Mutational analysis of a minibinder against a DinB family protein

The target is a DinB family protein from an Anaerolineales bacterium.

Target sequence: MMGKRIVLLQVLTAMPGELATVLAGVDKSSSRIQAEANGWSVADVVQHLLLVEERFQERLQRVVAEERPFLPTIHPSPSEHTRTEPLADLVAEFTQLREQTIAYLTSLKAKSWEKTAVHETEGPVTFHFLVQMIIDHDSDHLNQLQTLTQSPIPNLQ

Starting binder sequence: MADEALREFLKSKNERDYEELLRYAEEMIESGDFGELFEIKFALRRSGDPVAKELLREIWRIKYEKLGYSI

A model of the two together, with the target as the first chain:
């Protein structure tokens, strides 16, 4: 049940709304505060989601276009967190990127979801599994954001 | 069985079933069984229940400390 394409698309579609909900209480003055040394601010997490989404789109296109490509891990450096726009603008940009991802996925035939690749750390994977990976990544960052937003600096208490 | 533990937790949301499901998730993280771990996390997220969100957050903390966010 949980592995069906229609359900995965529903969950992917829900992510921007869930992101907005988690961030609804975020004080604009605190969106860039790092809760601990070398920790991520809320703005860091959203920029990371932007960078990952762009690279994930490229990854999916490679898997469709190539035969069993090798996929390096996606791990953007915090040094790439160079955006200075308000948090709401970054969230809107993520929403637009996710809509592009969903449009692309919807354009594909079911057979494309069976295409294979070799992931650097996971080994042999299908396109379907890679979509599950981005959903899991979304979930992990929503949990991270929930921690950052629901306690006033829990690691400093 | 992890499937049964998931179903029982989603019905009851009690501490016993919480701890049993968490134990399975910890074993999956340790063994690298991420397909089944994904199914558990996916179901917890979709339930929308506050206790399921707490469990999902605890599973996230354990997974993050071991594996980070790379994909």
């Amino acid at each position: 049940m949980m592995g069906k394409r229609i359900v995965l698309l529903q969950v992917l579609t829900a992510m921007p709304g869930e992101l907005a909900t988690v961030l609804a209480g975020v004080d604009k003055s605190s969106s860039r505060i790092q809760a601990e040394a070398n920790g991520w601010s809320v703005a860091d997490v959203v920029q990371h989601l932007l960078l990952v989404e762009e690279r994930f789109q490229e990854r999916l296109q490679r898997v469709v276009a190539e035969e069993r490509p090798f996929l390096p891990t996606i791990h953007p450096s915090p040094s790439e967190h160079t955006r200075t726009e308000p948090l709401a603008d970054l969230v809107a940009e993520f929403t637009q990127l996710r809509e592009q991802t969903i449009a692309y996925l919807t354009s594909l035939k079911a057979k494309s979801w069976e295409k294979t690749a070799v992931h650097e750390t996971e080994g042999p994977v299908t396109f379907h599994f890679l979509v599950q990976m981005i959903i899991d990544h979304d979930s992990d960052h929503l949990n991270q954001l929930q921690t950052l937003t629901q306690s006033p600096i829990p690691n400093l208490q | 069985m992890a499937d049964e533990a998931l179903r029982e937790f989603l019905k009851s949301k009690n501490e016993r079933d919480y701890e049993e499901l968490l134990r399975y998730a910890e074993e999956m993280i340790e063994s690298g069984d991420f397909g089944e771990l994904f199914e558990i996390k996916f179901a917890l997220r979709r339930s929308g229940d506050p206790v399921a969100k707490e469990l999902l957050r605890e599973i996230w903390r354990i997974k993050y400390e071991k594996l980070g966010y790379s994909i």

All structures and effects on binding described here come from computation rather than experiment.

Binding to the target is predicted to weaken after the binder mutation F42W. In the starting design, F42 projects from helix 3 onto a hydrophobic patch formed by target V7, L8, V11 and I135. The mutant cannot be placed on the target with confidence, so the idea that tryptophan is too bulky here remains an inference.

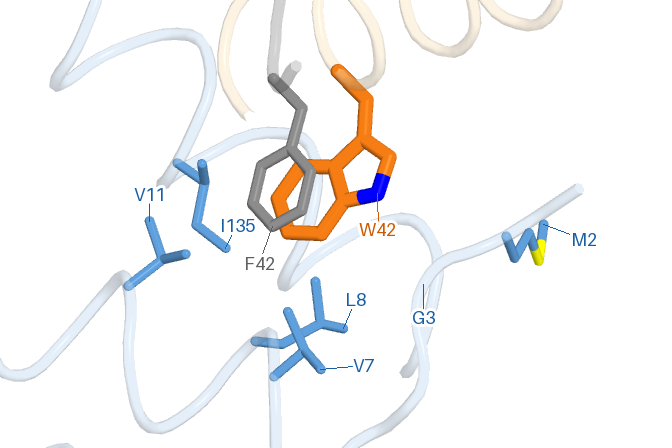
F42W beside target V7, L8, V11 and I135, with the old side chain in gray, the new one in orange and target residues in blue. These views use one predicted model apiece and draw its polar contacts as dashes; the description keeps to bonds found in a majority of the models.

Under R46K+Y69F, the computed affinity moves downward. R46 in helix 3 rests against target V11, whereas the shorter lysine finds no stable partner. In the C-terminal loop, F69 retains the tyrosine's packing on target D140, H141 and Q144 and adds a backbone hydrogen bond to H137. Elsewhere, binder F42 loses target I135 and binder I71 loses target F56. The contacts cast more suspicion on the lysine, although neither mutation is tested alone.

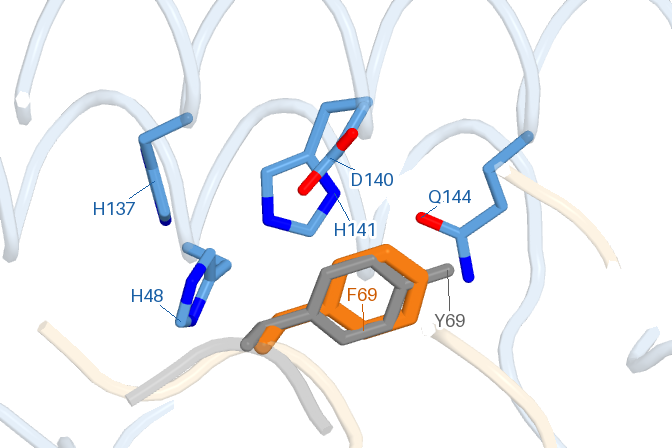
Y69F near target H137, D140, H141 and Q144.

The F38T+R45Y+W60I+I71G mutant is predicted to perform far worse than the starting design. The original residues span the interface: F38 lies on target Q132 and D136, R45 forms a salt bridge with target E18, W60 in helix 4 covers target D140, N143 and Q144, and the terminal I71 nestles among target V52, F56, M133 and H137. No reliable complex emerges, plausibly because so much nonpolar surface and a charge pair disappear together.

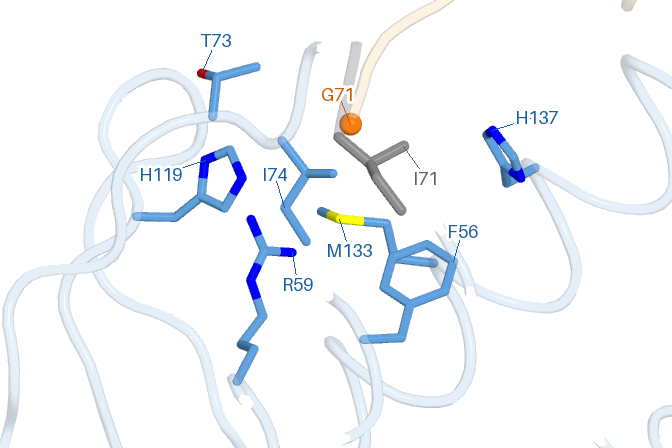
I71G among target F56, I74, M133 and H137.

The A43G mutant is classed as strongly affinity-enhancing in the model and becomes the current lead. Neither alanine nor glycine at this helix 3 position touches the target consistently. Binder E39 gains a hydrogen bond to the backbone of target M2, while binder F38 loses target D136. Removing the methyl group may let the helix settle differently, but these small changes do not explain so large a gain.

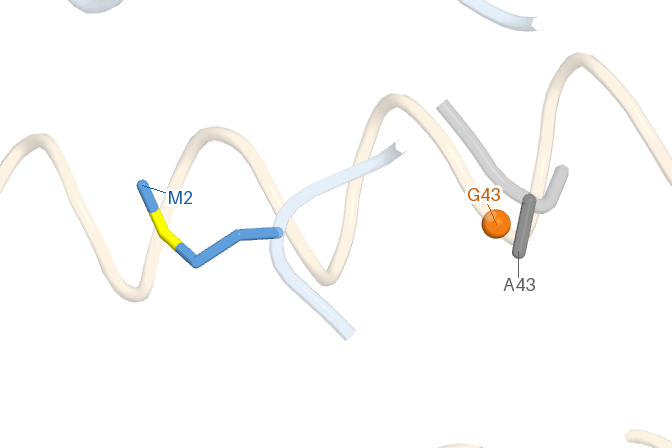
A43G with target M2.

After R57H+W60N+R61Q+I71F, predicted binding falls far below that of the current lead. The new helix 4 residues all reach target N143, and N60 hydrogen-bonds to S139, but the tryptophan's broad coverage is gone. F71 contacts more of the target's hydrophobic pocket, including V52, F56 and I134, yet forfeits the backbone hydrogen bonds to R59 and H119. A ring may displace the chain end, though the other mutations could also be responsible.

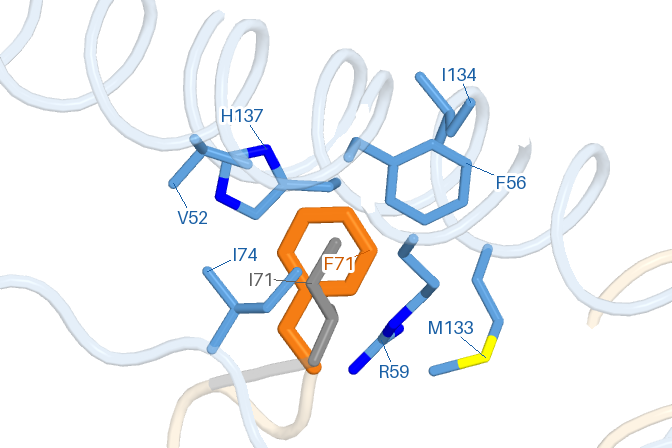
I71F among target V52, F56, R59, M133, I134 and H137.

Under D3G+E39Q+R45V+R61K, the modelled affinity drops sharply. Binder D3 and R61 only graze the target, and their replacements make no lasting contact. Q39 gives up the glutamate's hydrogen bonds to the backbone of target M1 and M2. Valine at position 45 is short and uncharged, and it loses both the salt bridge to target E18 and the hydrogen bond to the I135 backbone. This is a likely cause, though not an isolated one.

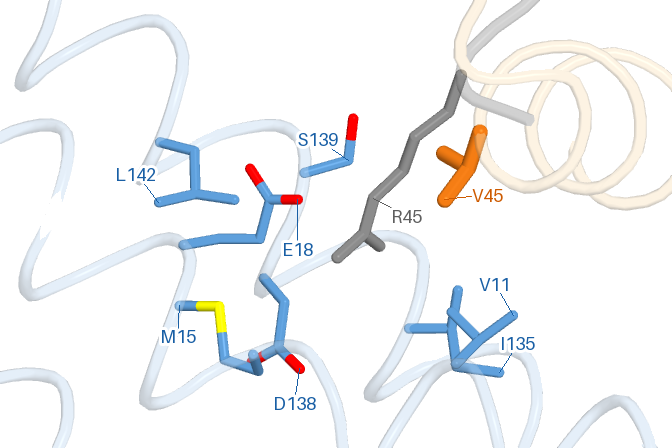
R45V near target V11, E18, I135 and S139.

Against the target, E39D+F42L is expected to fare far worse than the current lead. The shorter D39 still touches target M2 but no longer hydrogen-bonds to the target's N-terminal backbone. L42 reaches target M2 and V11, leaving behind V7, L8 and I135, which the phenylalanine covers. In this background, shortening both helix 3 side chains appears to loosen the hold on the target's N-terminal region.

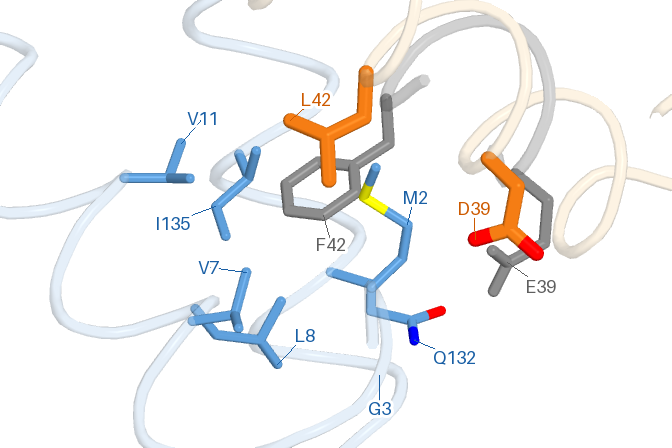
F42L and E39D near target M2, V7, L8, V11 and I135.

The model classifies L56S as strongly affinity-reducing. L56 in helix 4 only brushes target S139 and N143, whereas serine hydrogen-bonds to N143 through both side chain and backbone. Binder E39 meanwhile loses its bonds to target M1 and M2. The new hydrogen bonds evidently do not compensate for the change, and the leucine may matter mainly for supporting the binder's own fold.

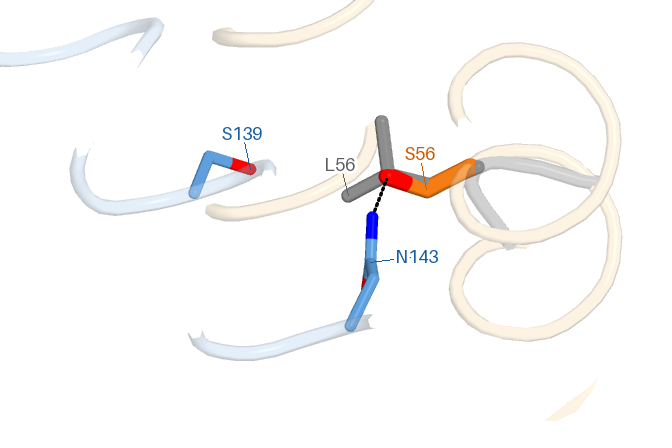
L56S beside target S139 and N143.

Predicted binding improves after R57A+W60S+Y69F+S70R, and this mutant becomes the current lead. In helix 4, A57 sheds a long side chain that hardly engages the target, while S60 exchanges the tryptophan's wide coverage for hydrogen bonds to target D140 and N143. A small hydroxyl group plausibly suits this polar surface. F69 preserves the tyrosine's packing, and R70 merely skims target I74 and H75. No single mutation can be credited. Binder E39 loses its bonds to target M1 and M2 here too, so that loss need not be damaging.

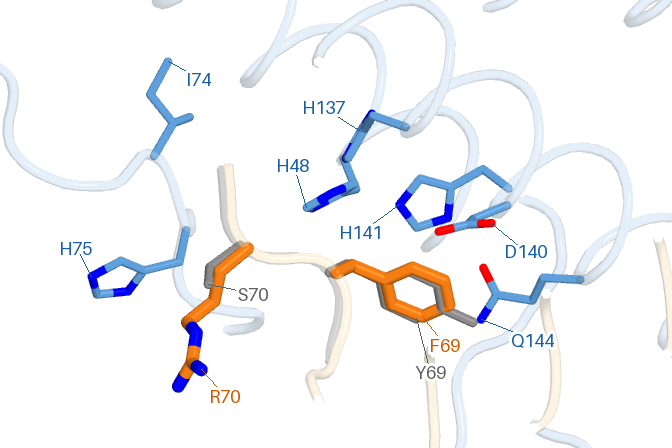
Y69F and S70R near target I74, H75, D140, H141 and Q144.

Under A57E+I71Q, the computed affinity moves steeply downward. E57 makes closer contact with target N143 but brings a negative charge near an already acidic face. Q71 keeps the backbone hydrogen bonds at the chain end, yet loses target I134 and sets a polar amide against F56 and M133. Binder F34 in helix 3 also slips from target Q132, M133 and D136 to E122. Either mutation could account for the decline.

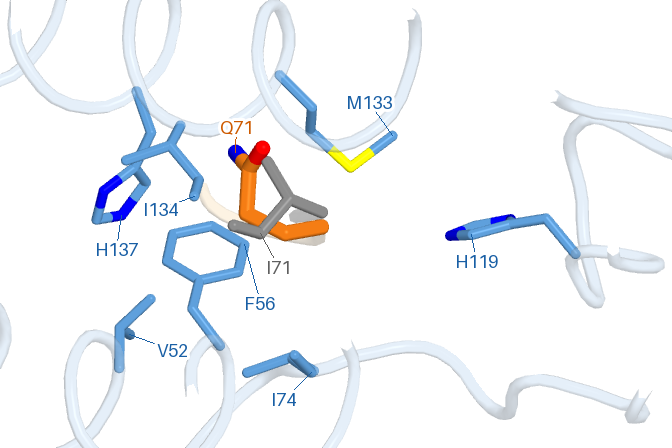
I71Q among target F56, I74, M133, I134 and H137.

Introduced into the present background, E39D+F42L is predicted to outperform the current lead, and it is carried forward. E39 now has no stable target contact, so shortening it sacrifices little, and D39 lightly touches target M2. L42 retains only V11 of the hydrophobic patch, while binder I71 gains packing on target I74. The contacts do not clearly explain the gain. Still, the same pair is strongly unfavorable when E39 has hydrogen bonds to lose, which shows how much an outcome can depend on the surrounding sequence.

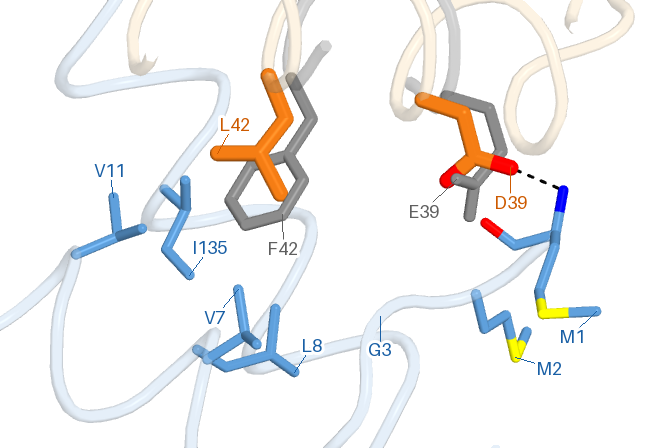
F42L and E39D beside target M2, V7, L8, V11 and I135.

The F38Y+Y64R mutant is computed to be affinity-reducing. F38 lies on target L8, Q132 and I135, whereas tyrosine moves away from L8 and I135 toward F129, M133 and D136. Binder F34 loses M133 and D136 along with Q132, suggesting that the two rings compete for space. In helix 4, R64 trades the tyrosine's packing on target D140 for a hydrogen bond to N143. The two effects cannot be separated.

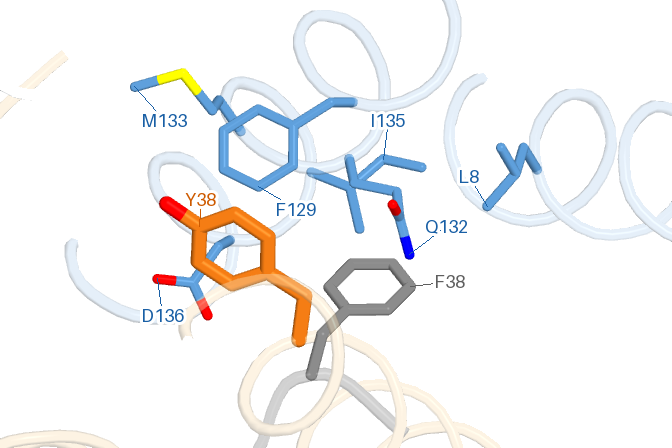
F38Y among target L8, F129, Q132, M133, I135 and D136.

After K41M+S47D, binding is predicted to be much weaker. K41 in helix 3 forms salt bridges with target D136 and D140, while the neutral methionine makes only glancing contact with D136. Position 47 stays clear of the target as either serine or aspartate, and binder F34 again loses much of its packing. Removing a positive charge from between two carboxylates is the most plausible cause.

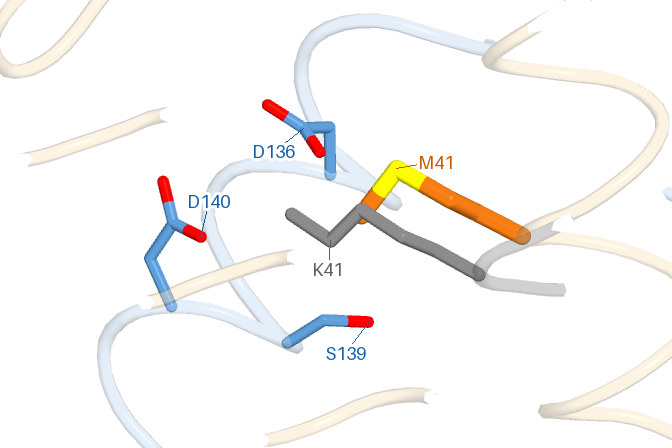
K41M near target D136, S139 and D140.

Under I71S, the expected affinity falls substantially. The isoleucine packs against target I74, M133, I134 and H137. Serine keeps the backbone hydrogen bonds to I74 and H119 and adds further polar contacts, but its packing shrinks to F56 alone. Binder F34 also withdraws from target F129, Q132 and M133. Since this mutation is made alone, it gives the clearest indication that hydrogen bonds cannot replace nonpolar bulk in this pocket.

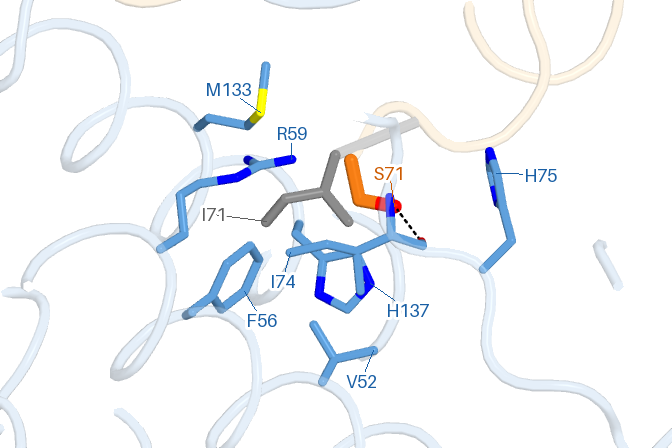
I71S among target F56, R59, I74, M133 and H137.

The K53E+S60E+F69I+I71A mutant is predicted to perform far worse than the current lead, and the binder shifts on the target. Position 53 makes no stable contact before or after. E60 keeps a hydrogen bond to target N143 but loses the one to D140, whose charge probably repels it. I69 no longer reaches target Q144, and A71 loses the isoleucine's packing and the backbone pairing with target I74. Together these changes probably loosen helix 4 and the terminal loop.

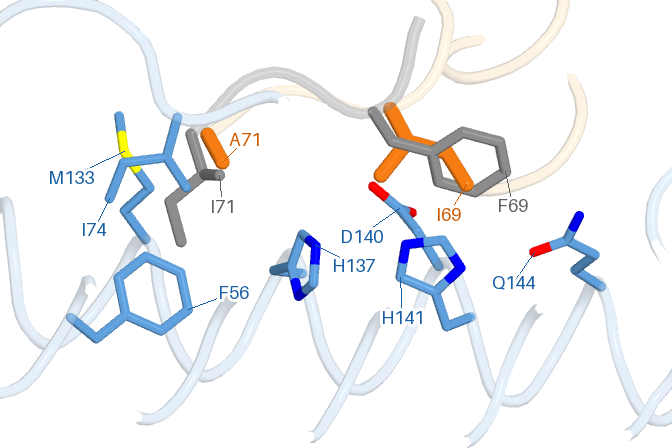
I71A and F69I near target F56, I74, M133, H137, D140, H141 and Q144.

In the model, K41I+A57M+R61K+K63R ranks as strongly affinity-reducing. R63 in helix 4 preserves the lysine's salt bridges to target D136 and D140, M57 adds packing on target N143 and Q146, and position 61 remains out of contact. I41, however, cannot pair with the aspartates, and binder F34 again loses packing. As with K41M, the missing charge is the likeliest explanation, although neither mutant changes position 41 alone.

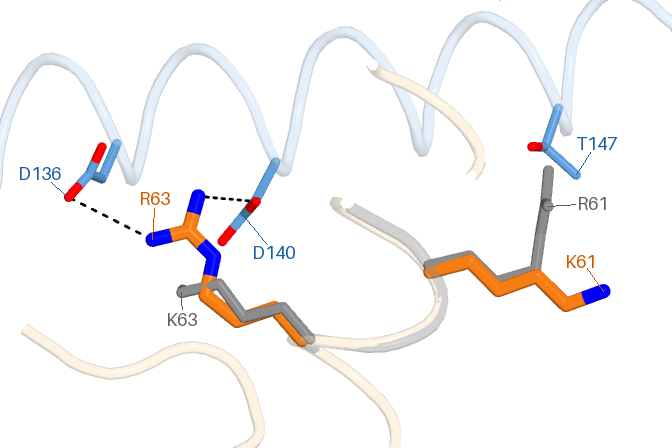
K63R and R61K near target D136, D140 and T147.

The best design overall combines A43G, R57A+W60S+Y69F+S70R and E39D+F42L. It is predicted to bind far better than the starting design, with a confidently modelled interface.

Final binder sequence: MADEALREFLKSKNERDYEELLRYAEEMIESGDFGELFDIKLGLRRSGDPVAKELLAEISRIKYEKLGFRI

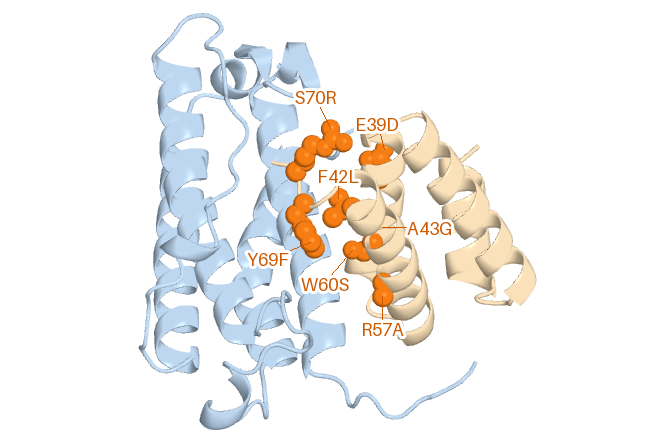
The final complex, with the target in pale blue, the binder in pale orange and side chains that differ from the start as orange spheres.

The predictions favor a binder that meets the target's acidic residues with positive charge: K41 and K63 against D136 and D140, and R45 against E18. They also favor nonpolar packing around those salt bridges. Binder F34 and F38 cover the target surface from L8 to F129, Q132, M133 and I135, while L42 and R46 lie on target V11. Binder Y64 and F69 rest on target D140, with F69 extending to H141 and Q144. At the chain end, isoleucine suits the pocket lined by target I74, M133, I134 and H137 while its backbone remains hydrogen-bonded. Small residues are compatible with positions 57 and 60, where serine bonds to target D140 and N143.

Glycine at binder position 43 and leucine at 56 are preferred despite little direct contact, and leucine at 42 is favored only alongside D39 in the later background. The predictions argue against tryptophan at 42, neutral residues at 41 or 45, small or polar residues at 71, and changes that dislodge F34. Extra hydrogen bonds to target N143 do not by themselves signal stronger predicted binding.